A leucine on a helix, flanked by acidic residues and a loop bearing a phenylalanine, marks this site on Transfer Agent from Roseovarius.

The target sequence is: MSARRGTVSFEAGGVSYTARLSTNAMVAYEDLTSGETVLEALVKLDGGAPSSRRLRNLMFVAIEGDHSLEEIGDLMDAMGMEEVGRVLRKTARAAFPNAIAEEGVEGNGEPTPKPRKGSKALPPAT

The starting 93-residue minibinder is: SEALKREGEVIFREALKIFEEFGVDTKELEKIKKRLFKAAENPDEDTDKILEELIELFKKSRKKNVPKIKDKKTRRGLRLLIDFAIDLTKKAI

Modelled complex:
């Protein structure tokens, strides 16, 4: 019932989901990717190197519950890439608040309330 | 505890990979790793103090190594990776 620290809630298709980059999620990501770590993935996304595989793998391990990769892929299709990016950015910021500046701070890396565009660990563009 | 051991496994796997990739000396990191896992098996040990020492190691390493990297993208990458590791370690406390 109560949200765990670092949990982000979102809805898609009338269904509520929660996402969290927990310790278990990080281990699962390394297993799923044969050694790429969540931190490396976040740096690559920050550097503007998104991939559908990386995004799906991050969503798969972050979304709580017993889902298949196929179900996550279908969920991402229903959400659209803008919403997937938004959820992942919020989830990463919740997990790494000192490393990731407040989403939407324009023209610098200082944490502030969200305006419109991510700038650091999770660029929104593909 | 079991939770601390799992958290420690993630923290040190990430940190060692970062240090090795960027050519940062891993000796002190390995020493802290051994101390933490040994302390995690003994409930009388103060694991929070060891995790605080790890945070200080990360801060020192960031201060020493990040400015030496000339490529701006690589420099930002290392800084972010270390800051992520600090956040992970803080969550374990």
């Amino acid at each position: 019932m109560s949200a765990r620290r670092g949990t982000v809630s979102f809805e898609a298709g009338g269904v509520s989901y929660t996402a969290r980059l927990s310790t278990n999620a990080m281990v699962a990501y390394e297993d799923l990717t044969s050694g790429e770590t969540v931190l490396e993935a976040l740096v690559k996304l920050d550097g503007g190197a998104p991939s559908s595989r990386r995004l799906r793998n991050l969503m798969f391990v972050a979304i709580e519950g017993d889902h298949s990769l196929e179900e996550i892929g279908d969920l991402m299709d229903a959400m659209g890439m803008e919403e997937v990016g938004r959820v992942l950015r919020k989830t990463a910021r919740a997990a790494f608040p000192n490393a990731i500046a407040e989403e939407g701070v324009e023209g610098n890396g200082e944490p502030t309330p969200k305006p419109r565009k991510g700038s650091k660990a999770l660029p929104p563009a593909t | 505890s079991e939770a601390l051991k799992r958290e420690g496994e993630v923290i040190f796997r990430e940190a060692l990979k970062i240090f090795e990739e960027f050519g940062v000396d891993t000796k002190e990191l390995e020493k802290i790793k051994k101390r933490l896992f040994k302390a995690a098996e003994n409930p009388d040990e103060d694991t929070d103090k060891i995790l605080e020492e790890l945070i200080e190691l990360f801060k020192k390493s960031r201060k020493k190594n990040v400015p030496k990297i000339k490529d701006k993208k690589t420099r930002r990458g290392l800084r972010l990776l270390i800051d992520f590791a600090i956040d992970l370690t803080k969550k374990a406390i």

Every structure here, like every gain, loss or tie, is computed rather than measured. The binder meets that leucine, L39, and its surroundings with helices 1 and 4. Each trial changes the working design, the best binder so far, and only improvements carry forward.

What do R13I, E14S and K17L do to helix 1? They are predicted to weaken binding greatly. R13 and K17 formed salt bridges with target E30 and E40, while E14 hydrogen-bonded to target T37. The variant cannot be placed reliably, so blaming the lost charge pairs is an inference.

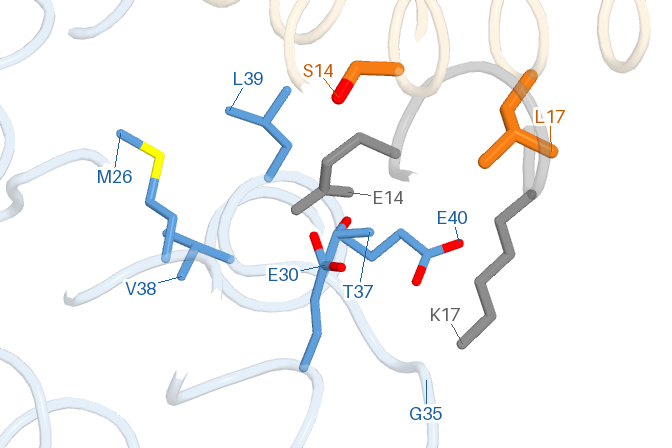
E14S and K17L near target E30, T37 and E40, with old side chains gray, new ones orange and target residues blue. Only one of the repeated predictions is pictured each time, with dashes for its possible hydrogen bonds; the text counts only contacts that most of the models share.

What about E14F on helix 1 with K73Y on helix 4? The calculation strongly disfavors them. E14 lay against target T37 and L39, and K73 grazed target G47. The rings may fit poorly, but no dependable complex shows how.

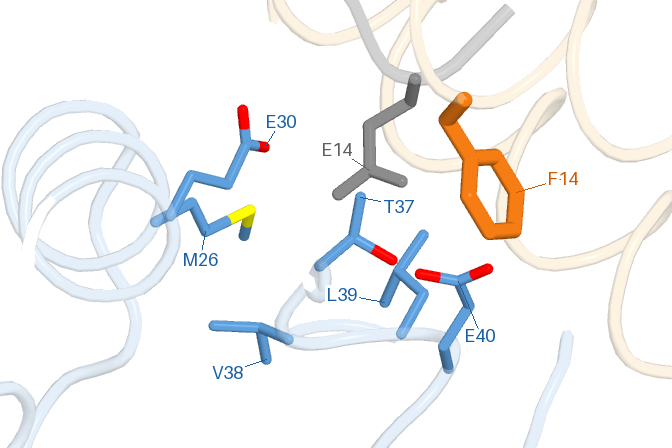
E14F near target E30, T37 and L39.

How does D83Y fare alone on helix 4? It is expected to reduce affinity sharply. The aspartate rested on target A99. The new binding geometry is uncertain, though tyrosine may be too bulky beside that loop.

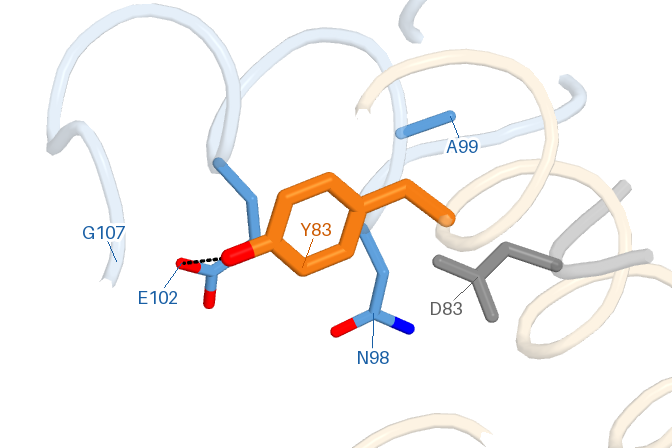
D83Y near target N98 and A99.

What happens with E14N alone? It is predicted to strengthen binding greatly, and enters the working design. Asparagine keeps the hydrogen bond to target T37 and the packing on L39, while removing a negative charge near target E30. Relief of that repulsion is the likely benefit, and binder L88 also reaches L39.

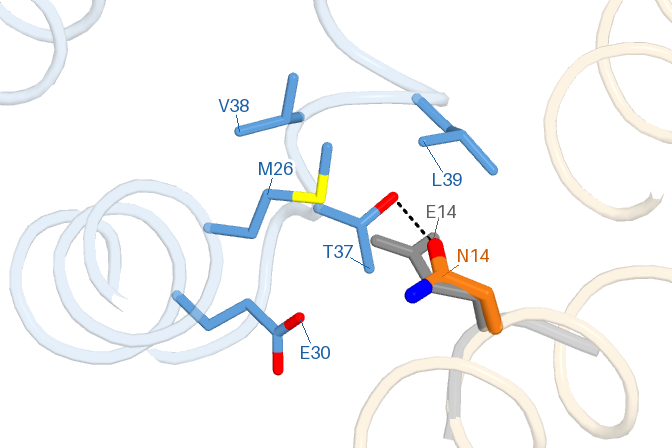
E14N near target E30, T37 and L39.

Does K91S on helix 4 matter? Predicted affinity is about unchanged, so K91 stays. Serine trades a glancing contact with target L21 for a hydrogen bond to target R5, but binder L88 leaves target L39 and F96, perhaps offsetting it.

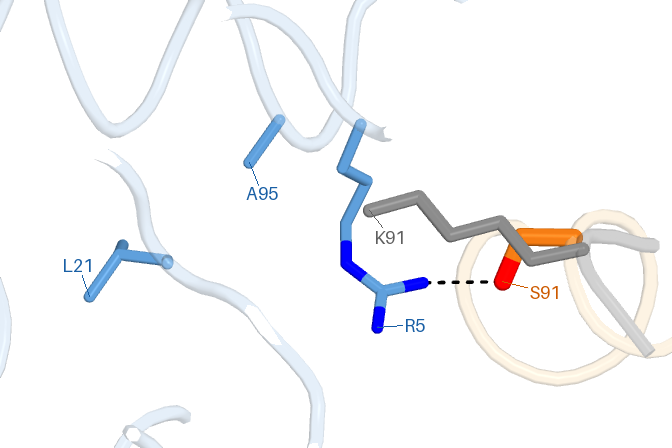
K91S near target R5 and L21.

What comes of R13K on helix 1 with D83N and K90Q on helix 4? The variant is expected to be a weaker binder. K13 still pairs with target E30, and N83 still rests on target A99. Position 90 loses its faint touch on target N98, and binder L88 leaves L39, but these contacts identify no clear cause.

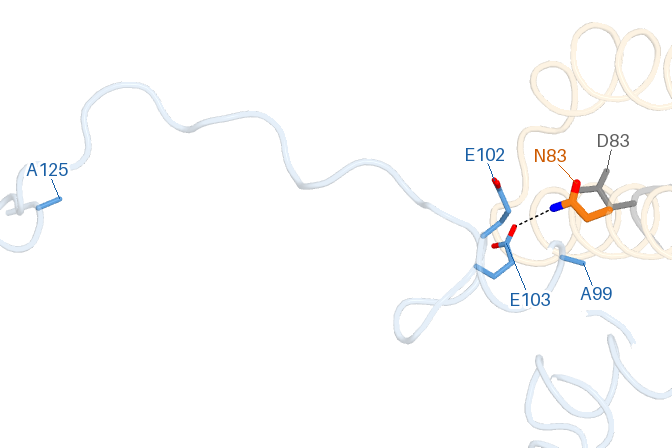
D83N near target A99 and E103.

How does helix 4 take R76M? Binding is predicted to weaken greatly. Arginine formed a salt bridge with target D46, whereas neutral methionine finds no lasting partner. Since this change comes alone, it suggests the charge pair matters.

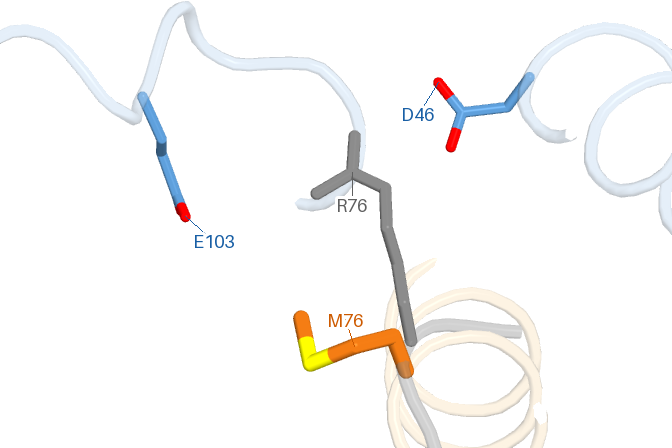
R76M near target D46 and E103.

And if N14F accompanies R76M? The pair is strongly disfavored by the calculation, with no trustworthy placement. Phenylalanine cannot supply asparagine's hydrogen bond to target T37, but R76M is already costly alone, so the ring's share is unknown.

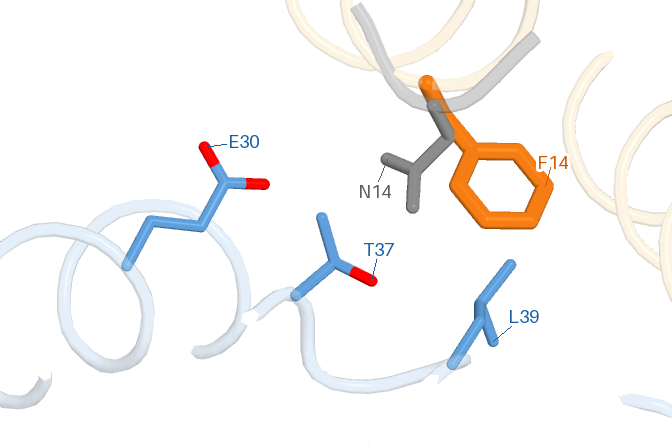
N14F near target E30, T37 and L39.

What follows from V10F on helix 1 and F84I on helix 4? They are expected to reduce affinity. Position 10 spreads from target M26 onto T23 and V27. Position 84 keeps target L39, L42, F96 and A99 but loses I100. Isoleucine, branching near the backbone, may fill this hydrophobic patch less well, though either change could be responsible.

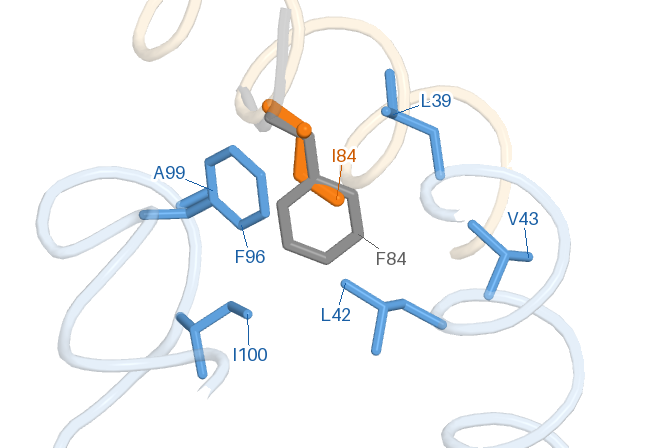
F84I among target L39, L42, F96 and I100.

Suppose E21A on helix 1 comes with L81Y and K91S on helix 4? They are expected to enhance affinity, and all join the working design. Alanine removes a negative charge near target E40. Tyrosine keeps leucine's contacts with target L39 and V43 and adds E40, while serine hydrogen-bonds to target R5. K91S was neutral alone, which points toward the other changes, but the binder also shifts, blurring the credit.

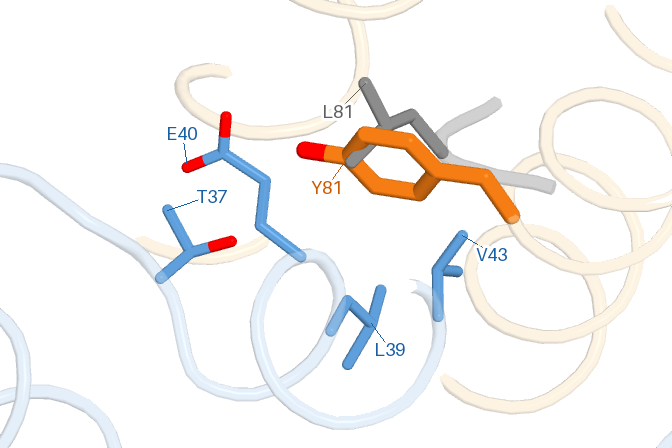
L81Y near target L39, E40 and V43.

What do K63M on helix 3 and R79E on helix 4 do? The calculation is essentially indifferent, and neither is kept. Neither position holds a steady target contact before or after, which probably explains the tie.

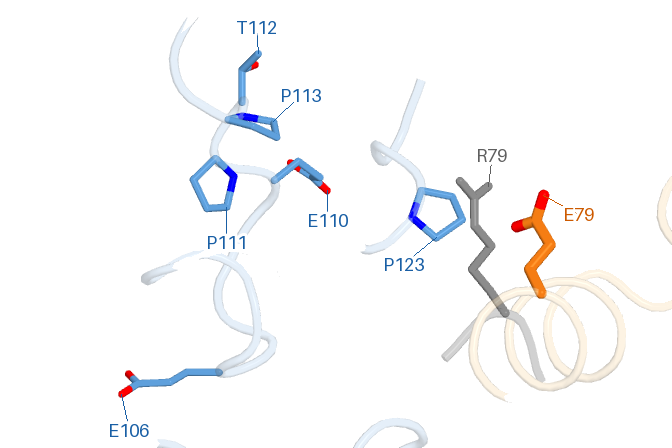
R79E with target E106, E110 and P111.

How do Y81F and F84L fare together? They are predicted to strengthen binding, and both carry forward. Without the hydroxyl, F81 still covers target L39, E40 and V43. L84 gives up target V43 but retains the rest of its patch, including I100, and binder L88 regains L39. The smaller side chains may let helix 4 settle better.

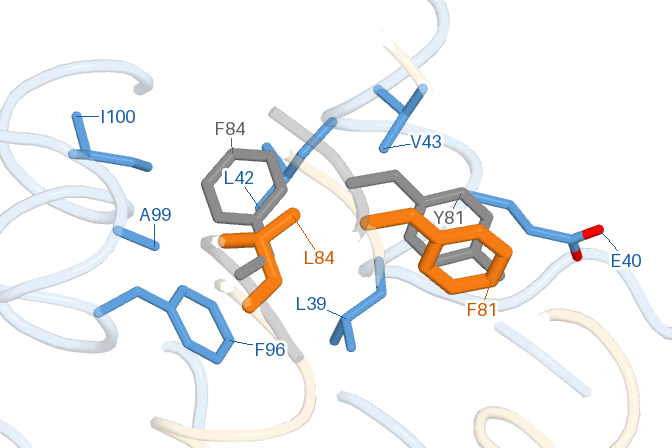
Y81F and F84L among target L39, V43, F96 and I100.

What is the effect of K17Q, F81S and K90E? A much weaker binder is expected. Glutamine hydrogen-bonds to target T37 and E40 but loses lysine's salt bridge with E40 and its bond to the G35 backbone. Serine scarcely reaches target L39 and V43, and position 90 still only brushes target N98. Lost charge pairing and lost packing plausibly both contribute.

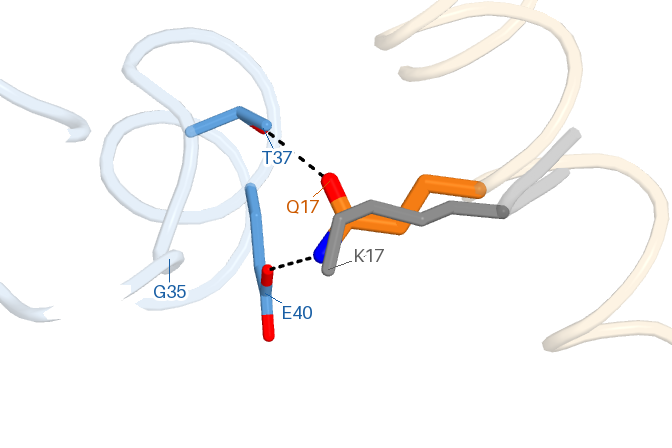
K17Q near target G35, T37 and E40.

What about R6M and K17R on helix 1, with L84Y? The calculation disfavors them. M6 keeps target T23 and V27, and R17 keeps target G35 and E40 but leaves T37. Y84 adds target V43, while binder L80 and L88 lose target A99 and L39, respectively. The larger, more polar ring may unsettle its neighbors.

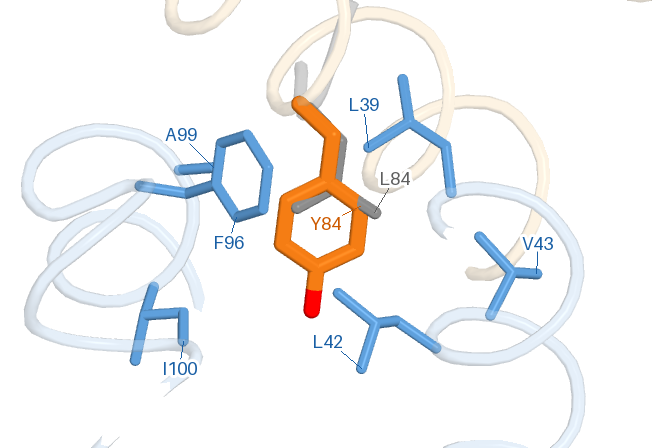
L84Y among target L39, V43, F96 and A99.

Where do N14D, K73Q and L88F lead? They are expected to reduce affinity greatly. Aspartate keeps the bond to target T37 but loses L39 and brings negative charge near target E40, suggesting renewed repulsion. Q73 still bonds to the target G47 backbone without packing there, and F88 keeps target M26 but loses L39. The cost may be shared.

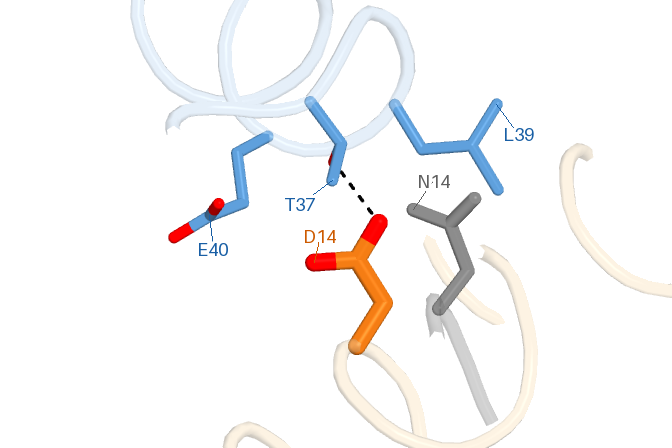
N14D near target T37, L39 and E40.

How does V10I combine with D87Q and L88I on helix 4? Binding is predicted to weaken. I10 adds target V27, and I88 exchanges target M26 for F96. D87 hydrogen-bonded to the target's N98 side chain and the backbone of N98 and A99, whereas glutamine keeps only the N98 backbone bond. That thinner network may be the reason.

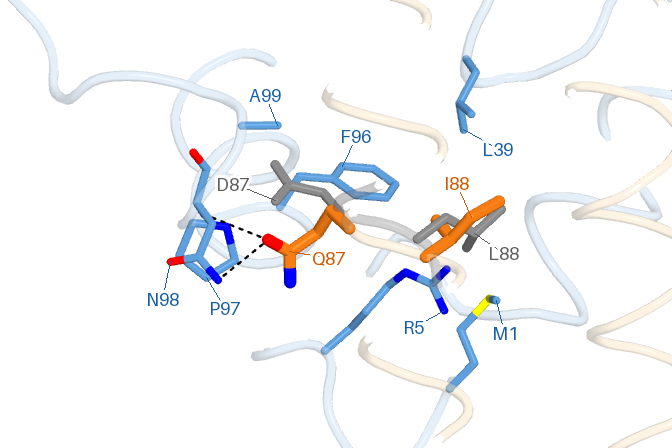
D87Q and L88I near target L39, F96, N98 and A99.

What happens with D87Y and A92T, both on helix 4? The calculation heavily disfavors them and yields no reliable arrangement. A92 had no stable target partner, so suspicion falls on replacing the aspartate that held the target's N98 loop.

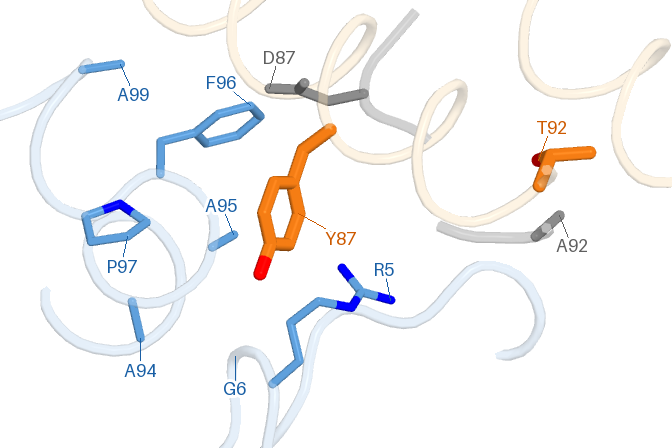
D87Y and A92T near target R5, F96 and A99.

And R13N with A85L and D87L on helix 4? This is expected to be a far weaker binder, with no convincing bound position. The new residues cannot reproduce R13's salt bridge to target E30 or D87's loop hydrogen bonds. A85 only skimmed target L39, and the effect of enlarging it cannot be separated.

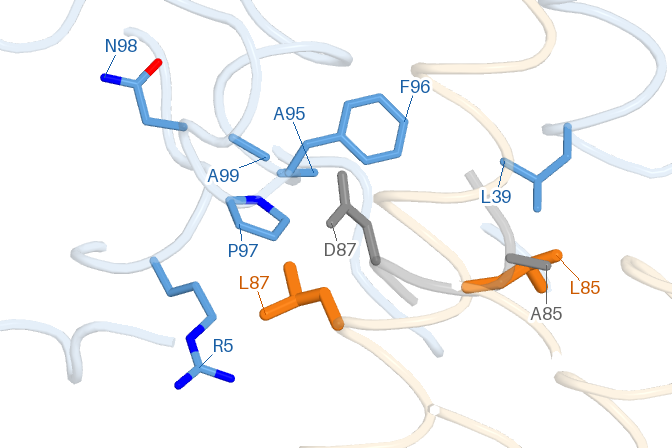
D87L and A85L near target L39, F96 and N98.

What does N14Q do alone? It is predicted to weaken binding, so N14 stays. Glutamine likewise bonds to target T37 and lies against L39, so the contacts do not explain the difference. Its extra methylene may make the same interactions harder to hold.

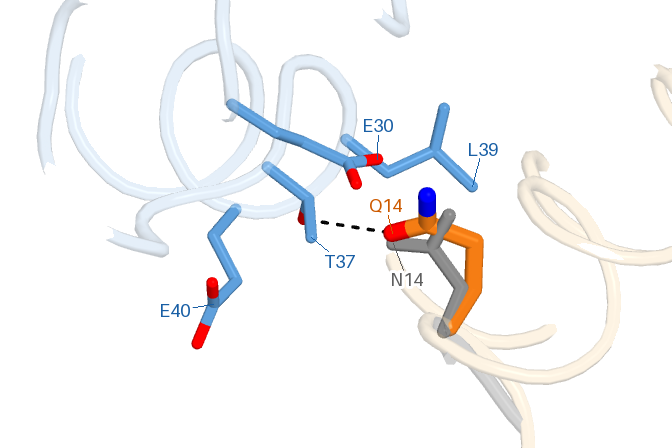
N14Q near target E30, T37 and L39.

The best design overall carries E14N, E21A, L81F, F84L and K91S. Its interface is modelled with confidence, and it is expected to bind far more strongly than the start.

Its sequence is: SEALKREGEVIFRNALKIFEAFGVDTKELEKIKKRLFKAAENPDEDTDKILEELIELFKKSRKKNVPKIKDKKTRRGLRLFIDLAIDLTKSAI

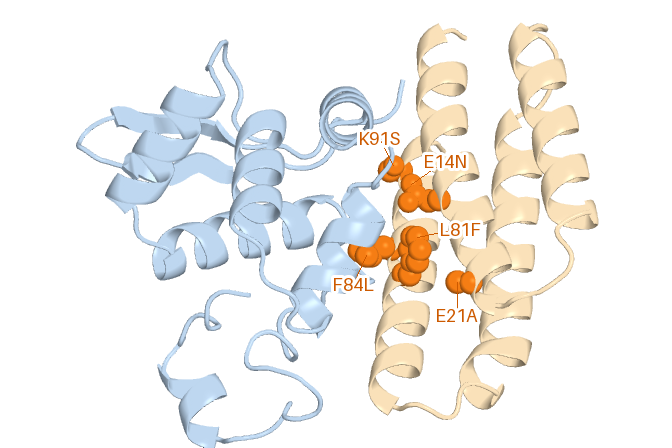
The whole final complex, with the target pale blue, the binder pale orange and side chains that differ from the start as orange spheres.

What, then, does this target want? Along binder helix 1, the predictions favor positive side chains at 13 and 17, facing target E30 and E40, and a short neutral amide at 14, bonding to target T37. On helix 4, they favor arginine at 76 opposite target D46, and hydrophobic F81, L84 and L88 around target L39. Beside the target's N98 loop, they favor a compact residue at 83 and a hydrogen-bonding aspartate at 87.

They disfavor acidic side chains near the target's glutamates, lost salt bridges, a small polar residue at 81 and aromatic rings at 14, 83 or 87. The evidence is cleanest for positions 14, 76 and 83, which were changed alone, while the other preferences are inferred from combined changes.